# Building a nanobody interface on an ArsR/SmtB family regulator

The surface this nanobody covers is a mostly helical patch, formed by residues from both ends of the target chain, with hydrophobic side chains in the middle and charged ones around the rim. The target is a metalloregulator of the ArsR/SmtB transcription factor family. All structures and binding effects described here are computational estimates, and none has been tested experimentally.

Target sequence: MKNIYLFKALGEETKYKILKCLLSGELCACKIPEKIGKTQSNTSMHLAKLLKWGLIKSRRNGRMILYSIKDRRIEKIFKLIEG

Starting nanobody: EVQLVESGGGLVQAGDSLRLSCTASGRTISDSIVAWFRQAPGKEREFVSVILAIFGAADYADSVRGRFSISADSAKNTVYLQMNSLKPEDTAVYYCAVADLRYIRQVRNPNIYAHWGQGTQVTVSS

This is the structural model for those sequences.
């Protein structure tokens, strides 16, 4: 069964921006809101959904939570969209 | 020139299945958004299903989720819509359409689709 969450994530502005900023690699949860221009609370809500959907992954490094892309199809899609 | 040709429509009974095909020429479906829309008499054209063919990632309108299945055969440049457990409410002309991947955030909006097929009639009697 193909994952419909890919369409849902790419079709929602905040989730799209989160995925885009993670293309460059792993980012701390604390930096993501600033990079996408959203509040910490709003960003955390979307990150939780992206984690639950299996599109991103997290790891703890001391006090920091770091996020990265899990579903490599996202990198291919952005390459096709963005050129 | 991009052309889309639908086939597989017909008259069936409620509960039956049909498989629609949409074959593209002039454009490779593997790097495209391909969708099915339908229009019943007197109604607005409505979204049915969409596929991102390169990965087989799909989405569906709530009214067809669990009954319809979209798939792609990139070698044949063809998208299929398997329609199971058909209801009289599924009666419509079914259109396939193709759009550029840059419109991924708007796949349910018919206005982003640059090319449309001529449509195939599906009629489901009770």
């Amino acid at each position: 069964m193909k994952n419909i969450y890919l369409f849902k994530a790419l079709g929602e502005e905040t989730k799209y921006k989160i995925l885009k900023c993670l293309l460059s690699g792993e980012l701390c949860a604390c930096k993501i809101p600033e990079k996408i221009g959203k509040t910490q609370s709003n960003t955390s809500m979307h990150l939780a959904k992206l984690l639950k959907w299996g599109l991103i992954k997290s790891r703890r490094n001391g006090r920091m939570i770091l996020y990265s892309i899990k579903d490599r199809r996202i990198e291919k899609i952005f390459k096709l969209i963005e050129g | 020139e991009v052309q889309l040709v639908e086939s597989g429509g017909g008259l069936v009974q409620a509960g039956d299945s049909l498989r629609l095909s949409c074959t593209a020429s002039g454009r490779t479906i593997s790097d495209s958004i391909v969708a099915w829309f339908r229009q019943a008499p007197g109604k607005e054209r409505e979204f049915v299903s969409v596929i991102l063919a390169i990965f087989g990632a799909a989405d569906y309108a709530d009214s067809v989720r669990g009954r319809f299945s979209i798939s792609a055969d990139s070698a044949k440049n063809t998208v299929y819509l398997q329609m199971n457990s058909l209801k009289p409410e599924d009666t419509a002309v079914y259109y396939c359409a193709v759009a550029d991947l840059r419109y991924i955030r708007q796949v349910r909006n018919p206005n982003i689709y640059a090319h449309w097929g001529q449509g195939t009639q599906v009629t489901v009697s009770s």

Numbering runs sequentially along each chain and follows no antibody scheme. At the start, the binder's Val50, Leu52, Ala57 and Asp59 in CDR2 and Ile104 and Val107 in CDR3 surround the target's Phe7. Binder Phe55 and Leu101 lie along the target helix spanning Arg73 to Leu80, while binder Arg105 reaches target Gly11, Glu13 and Tyr16. Each variant is built on, and compared with, the best design so far, called the current lead.

## CDR2 beside the target's Phe7

The first variant is L52F+A57F. Binder Leu52 rests against target Phe7 and Ile77, and Ala57 also meets Phe7. The pair underperforms in silico and is dropped. No reliable binding geometry emerges. Two added rings may crowd the space around Phe7, but their effects cannot be separated.

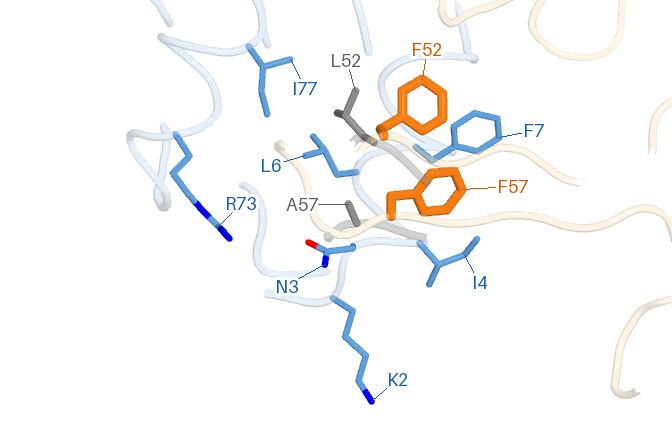
L52F+A57F near target Phe7 and Ile77, with old side chains in gray, new ones in orange and target residues in blue. These views use one predicted model apiece and draw its polar contacts as dashes; only those that persist from model to model count as bonds in the text.

I51R replaces an isoleucine that only grazes target Phe7. Computed binding is essentially unchanged, so the current lead stays. The arginine is just as peripheral, which may explain why it is tolerated. Binder Phe55 gains a backbone hydrogen bond to target Arg73 and contact with Leu80, without an evident benefit.

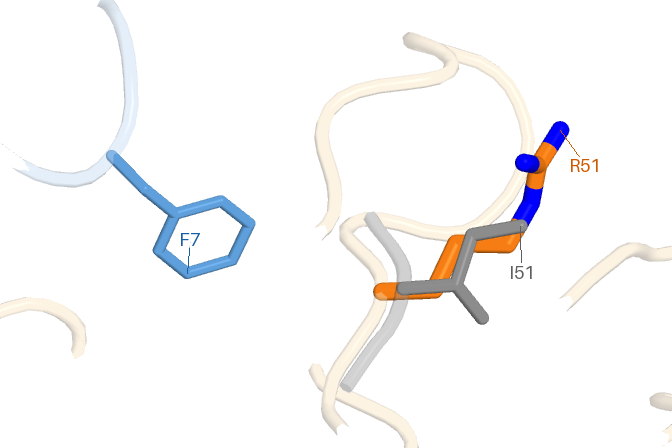
I51R shown with target Phe7.

## CDR3 and the rim around Phe7

V107Y changes a valine that lies against target Phe7. The modelled interface improves, and this variant becomes the current lead. Tyr107 has the same partner, so the likely gain is in the quality of the contact: an aromatic ring offers a phenylalanine more surface than a short, branched side chain does.

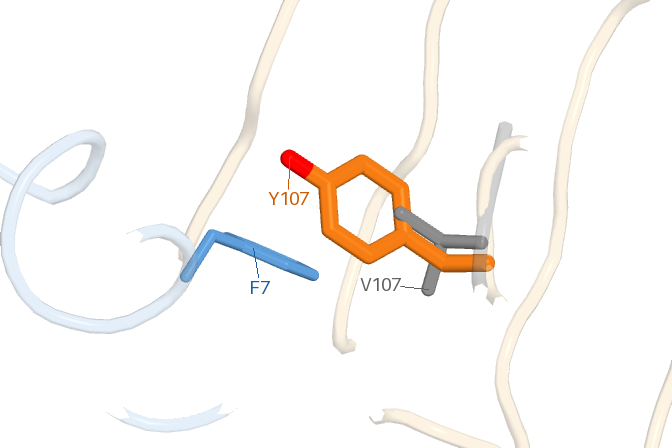
V107Y beside target Phe7.

Next is R105Y, at an arginine that now contacts target Gly11 and Tyr16. The variant performs about the same in silico and is not kept. Tyrosine covers both residues and adds Glu13, suggesting that this edge accepts a ring without particularly rewarding it.

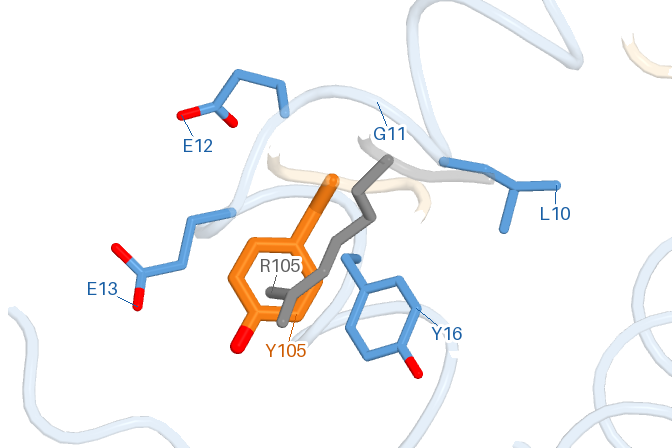
R105Y with target Gly11, Glu13 and Tyr16.

R102L+Y107V alters an arginine that barely reaches target Ile81 and returns the tyrosine on Phe7 to valine. Computed binding goes down sharply, and the complex cannot be modelled with confidence. Undoing the tyrosine probably contributes, although the share due to R102L is unknown.

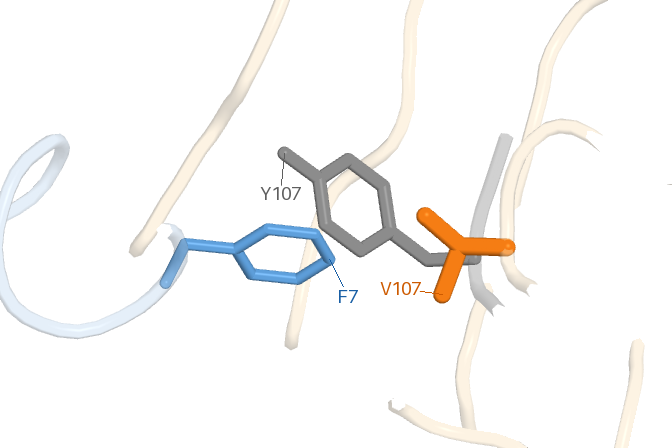
The Y107V edit of R102L+Y107V, beside target Phe7.

Back in CDR2, A57L enlarges an alanine that touches target Asn3 and Phe7. Predicted affinity holds level, and the alanine stays. Leucine adds target Leu6, while binder Ile54 trades target Lys76 for Leu80 and Phe55 also reaches Leu80. There seems to be room for a larger aliphatic group here, but the extra contacts bring no net gain.

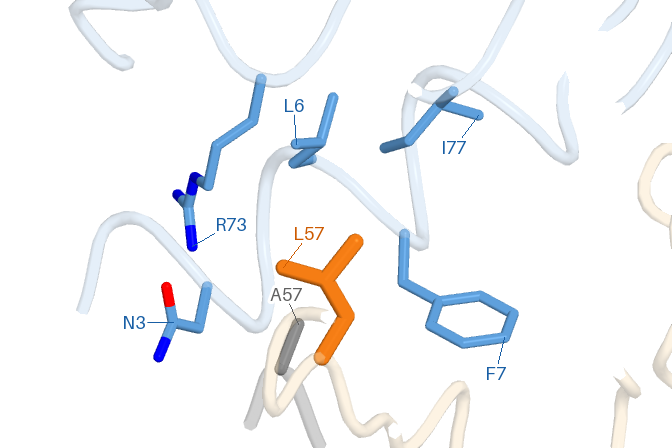
A57L among target Asn3, Leu6 and Phe7.

Y107T puts threonine in place of the tyrosine resting on target Phe7. This edit is expected to reduce affinity. There is no dependable structure to inspect, but a small polar side chain would plausibly cover Phe7 less well than the ring does.

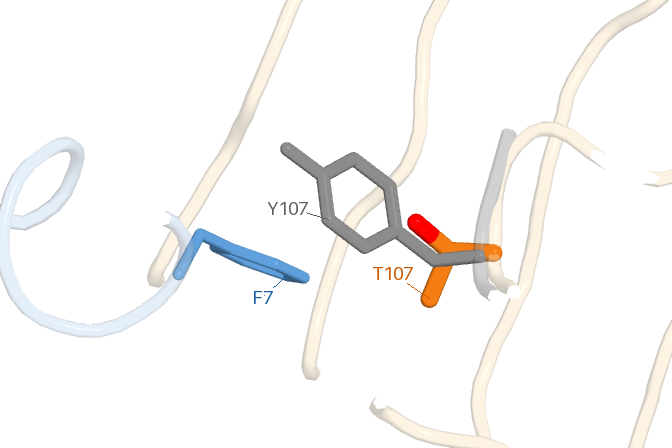
Y107T next to target Phe7.

## Along both binding loops

In F55P+I104L, the original phenylalanine lies across target Arg73, Lys76 and Ile77, and the isoleucine touches Phe7 and Leu10. The variant underperforms the current lead in silico, and its placement is uncertain. Proline removes a broad side chain and restricts the backbone, while leucine moves a branch point within the hydrophobic patch. Either could be responsible.

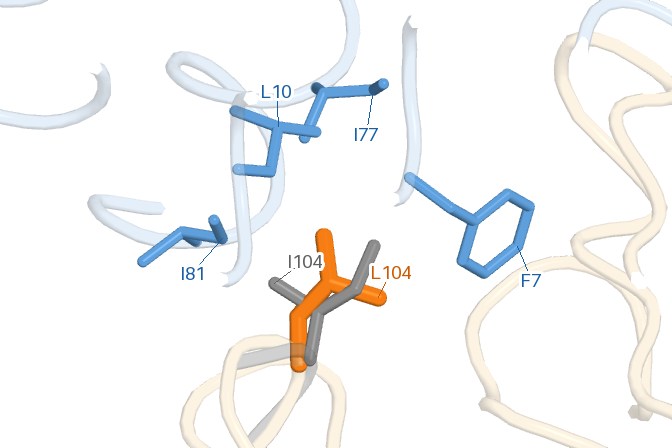
The I104L edit of F55P+I104L, with target Phe7, Leu10, Ile77 and Ile81.

I51L+R105K combines edits at the isoleucine skimming target Phe7 and the arginine on Gly11 and Tyr16. Computed binding goes down, with no trustworthy geometry to explain why. Both edits preserve chemical class, which evidently does not make them neutral as a pair.

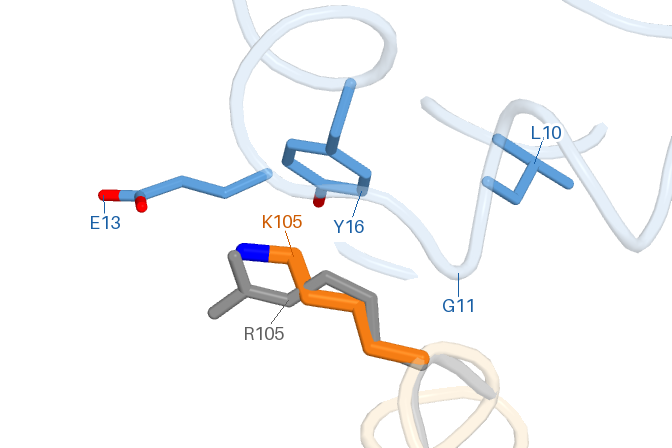
The R105K edit of I51L+R105K, near target Gly11, Glu13 and Tyr16.

## CDR2 between the target's N terminus and Arg73

G56D+A58M changes two small residues. Binder Gly56 hydrogen-bonds through its backbone to target Asn3, and Ala58 only brushes Asn3, Ile4 and Phe7. The modelled interface improves greatly, and both edits join Tyr107 in the current lead.

Asp56 keeps the backbone bond, adds another hydrogen bond to Asn3 and packs against it. Met58 contacts Asn3 and Ile4 and makes a main-chain to main-chain hydrogen bond with Asn3. Nearby, binder Phe55 gains a backbone bond to target Arg73, Asp59 meets Lys8, Ala57 exchanges Asn3 for Leu6, and Ile54 leaves Lys76. Together the two edits appear to fasten CDR2 to the target's N-terminal segment, though this variant cannot divide the credit.

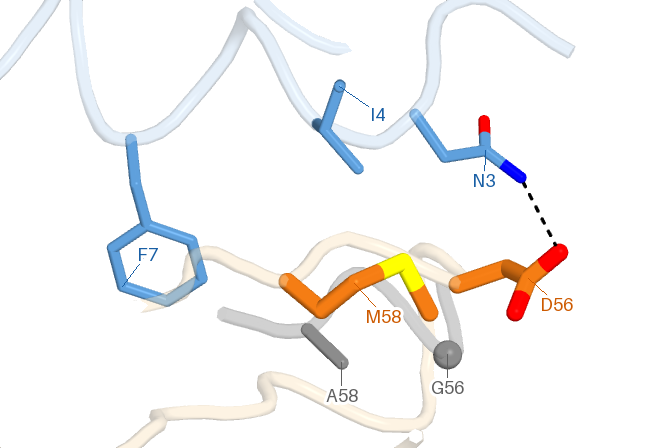
G56D+A58M with target Asn3, Ile4 and Phe7.

A57S adds a hydroxyl to the alanine now sitting against target Leu6 and Phe7. The expected effect is reduced affinity. Serine retains both contacts and even hydrogen-bonds to target Arg73. A likely explanation is that taking a hydroxyl out of water and placing it beside hydrophobic residues costs more than the bond returns.

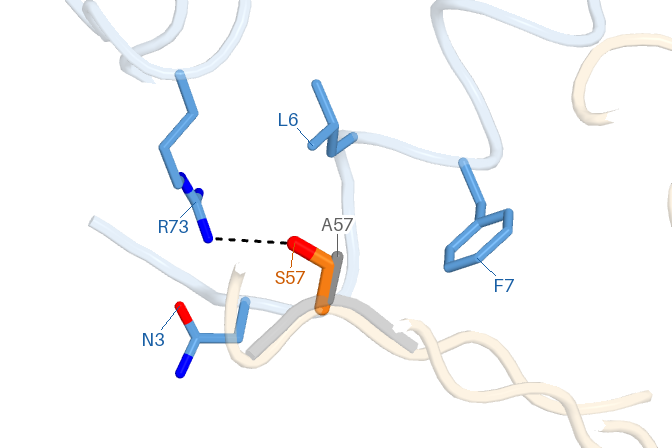
A57S near target Leu6, Phe7 and Arg73.

M58G removes the side chain that contacts target Asn3 and Ile4, at the residue whose backbone pairs with Asn3. Computed binding falls steeply. Glycine hardly touches the target, Asp56 loses both hydrogen bonds to Asn3, and Phe55 loses its bond to Arg73. A few new packing contacts elsewhere do not compensate. Methionine may help hold the whole loop in position, although glycine's flexibility could also account for part of the loss.

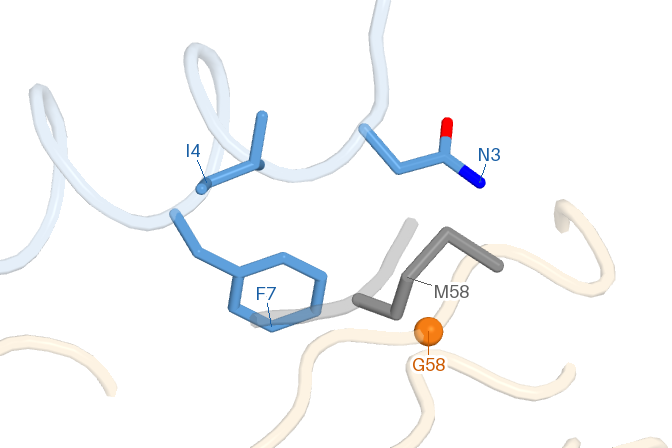
M58G beside target Asn3, Ile4 and Phe7.

With F55E, an acid replaces the ring spanning target Arg73, Lys76, Ile77 and Leu80. The modelled interface deteriorates. Glutamate keeps the backbone bond to Arg73 and the first three contacts but misses Leu80. Binder Asp56 also loses its backbone bond to Asn3, and Ile104 loses Leu10. Despite its two basic residues, this stretch of target helix seems to prefer hydrophobic coverage to an opposite charge.

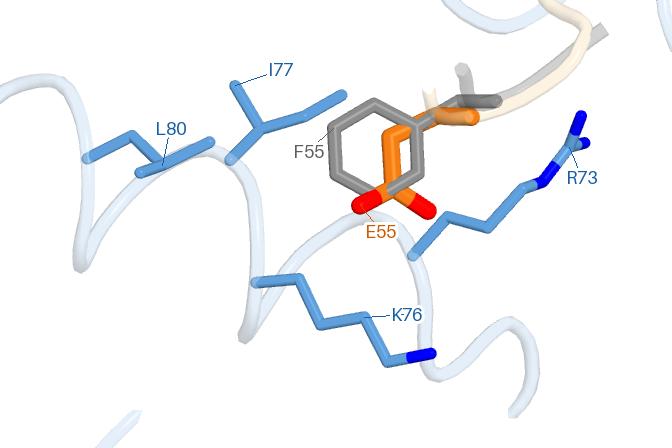
F55E against target Arg73, Lys76, Ile77 and Leu80.

## CDR3 from the target's Phe7 to Tyr16

Y107V, now made alone, shortens the side chain on target Phe7. It underperforms in silico. Valine still reaches Phe7, and binder Asp56 and Ile104 pick up contacts with target Arg73 and Ile77, respectively. The tyrosine's predicted advantage thus survives the CDR2 edits, probably because of its larger packing surface.

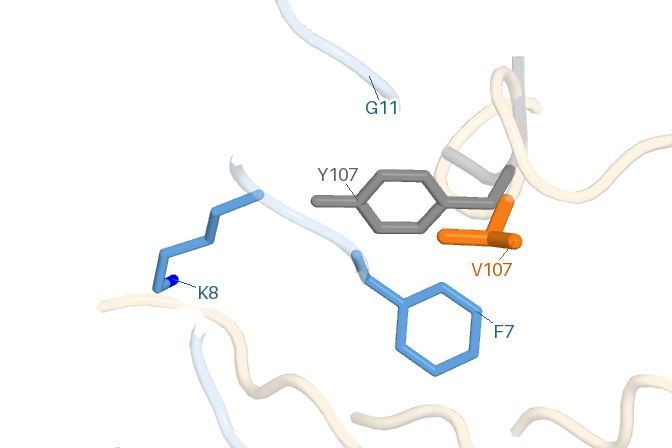
Y107V with target Phe7, Lys8 and Gly11.

I104Y edits an isoleucine nestled among target Phe7, Leu10 and Ile81. It is expected to reduce affinity substantially. Tyrosine keeps Leu10 and Ile81 and hydrogen-bonds to the Leu10 backbone, but loses Phe7, and the nanobody shifts on the target. CDR2 finds some new contacts, while Val50 leaves Phe7 and Phe55 leaves Arg73. The ring is probably too bulky for this spot in the original orientation.

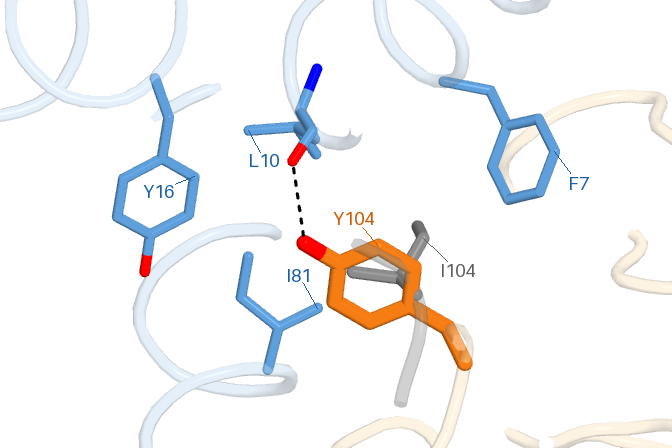
I104Y among target Phe7, Leu10, Tyr16 and Ile81.

R105M replaces an arginine whose only packing partner in the current lead is target Tyr16. Computed binding goes up, and the edit is kept. Methionine covers Gly11, Glu13 and Tyr16. Binder Leu52 and Leu101 gain target Ile77 and Tyr107 gains Gly11, while Met58 loses Ile4 and Ile104 loses Ile81. Tyrosine reached the same three residues in an earlier lead without benefit, so those contacts alone do not explain the result. A flexible, uncharged chain may simply fit the helix surface more closely.

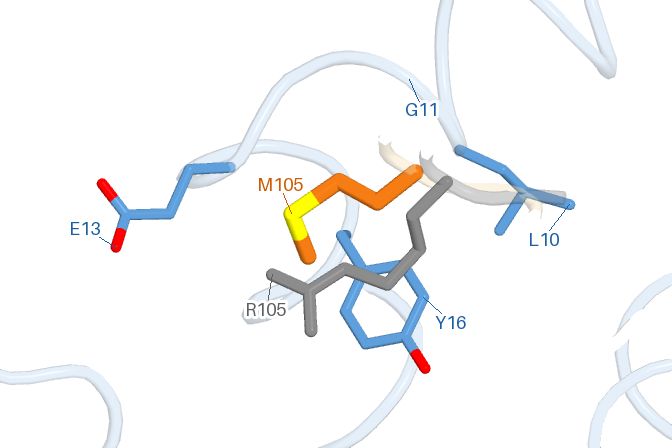
R105M beside target Gly11, Glu13 and Tyr16.

## The whole interface

The best design carries G56D+A58M+R105M+V107Y and outperforms the starting nanobody in silico by a wide margin, with a confidently predicted interface.

Final nanobody: EVQLVESGGGLVQAGDSLRLSCTASGRTISDSIVAWFRQAPGKEREFVSVILAIFDAMDYADSVRGRFSISADSAKNTVYLQMNSLKPEDTAVYYCAVADLRYIMQYRNPNIYAHWGQGTQVTVSS

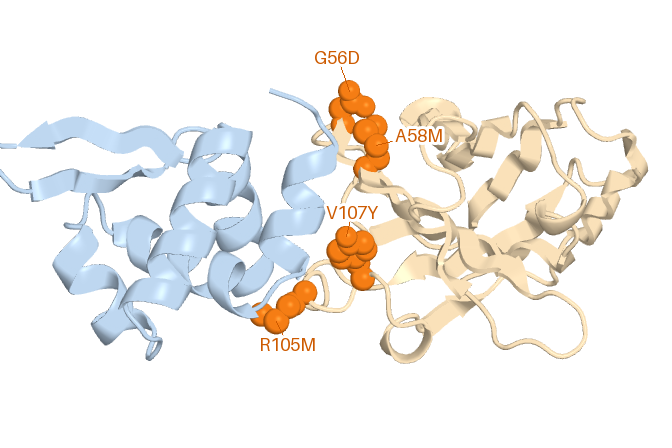
The final complex, with the target in pale blue, the binder in pale orange and side chains that differ from the start as orange spheres.

The predictions favor a binder that encloses target Phe7 with closely fitting, largely nonpolar side chains: Ile33, Val50, Leu52, Ala57, Ile104 and an aromatic ring at 107. On one side, they favor Asp56 with Met58, hydrogen-bonded to target Asn3, while the neighbouring binder Asp59 forms a salt bridge with target Lys8. They also favor phenylalanine at 55 across the target helix from Arg73 to Leu80, and methionine at 105 over target Gly11, Glu13 and Tyr16.

The models argue against a small residue at 107, glycine at 58, tyrosine at 104 and paired phenylalanines at 52 and 57. They also disfavor serine at 57 and glutamate at 55. On this surface, a new hydrogen bond or a complementary charge is not predicted to pay off when it comes at the expense of the hydrophobic fit.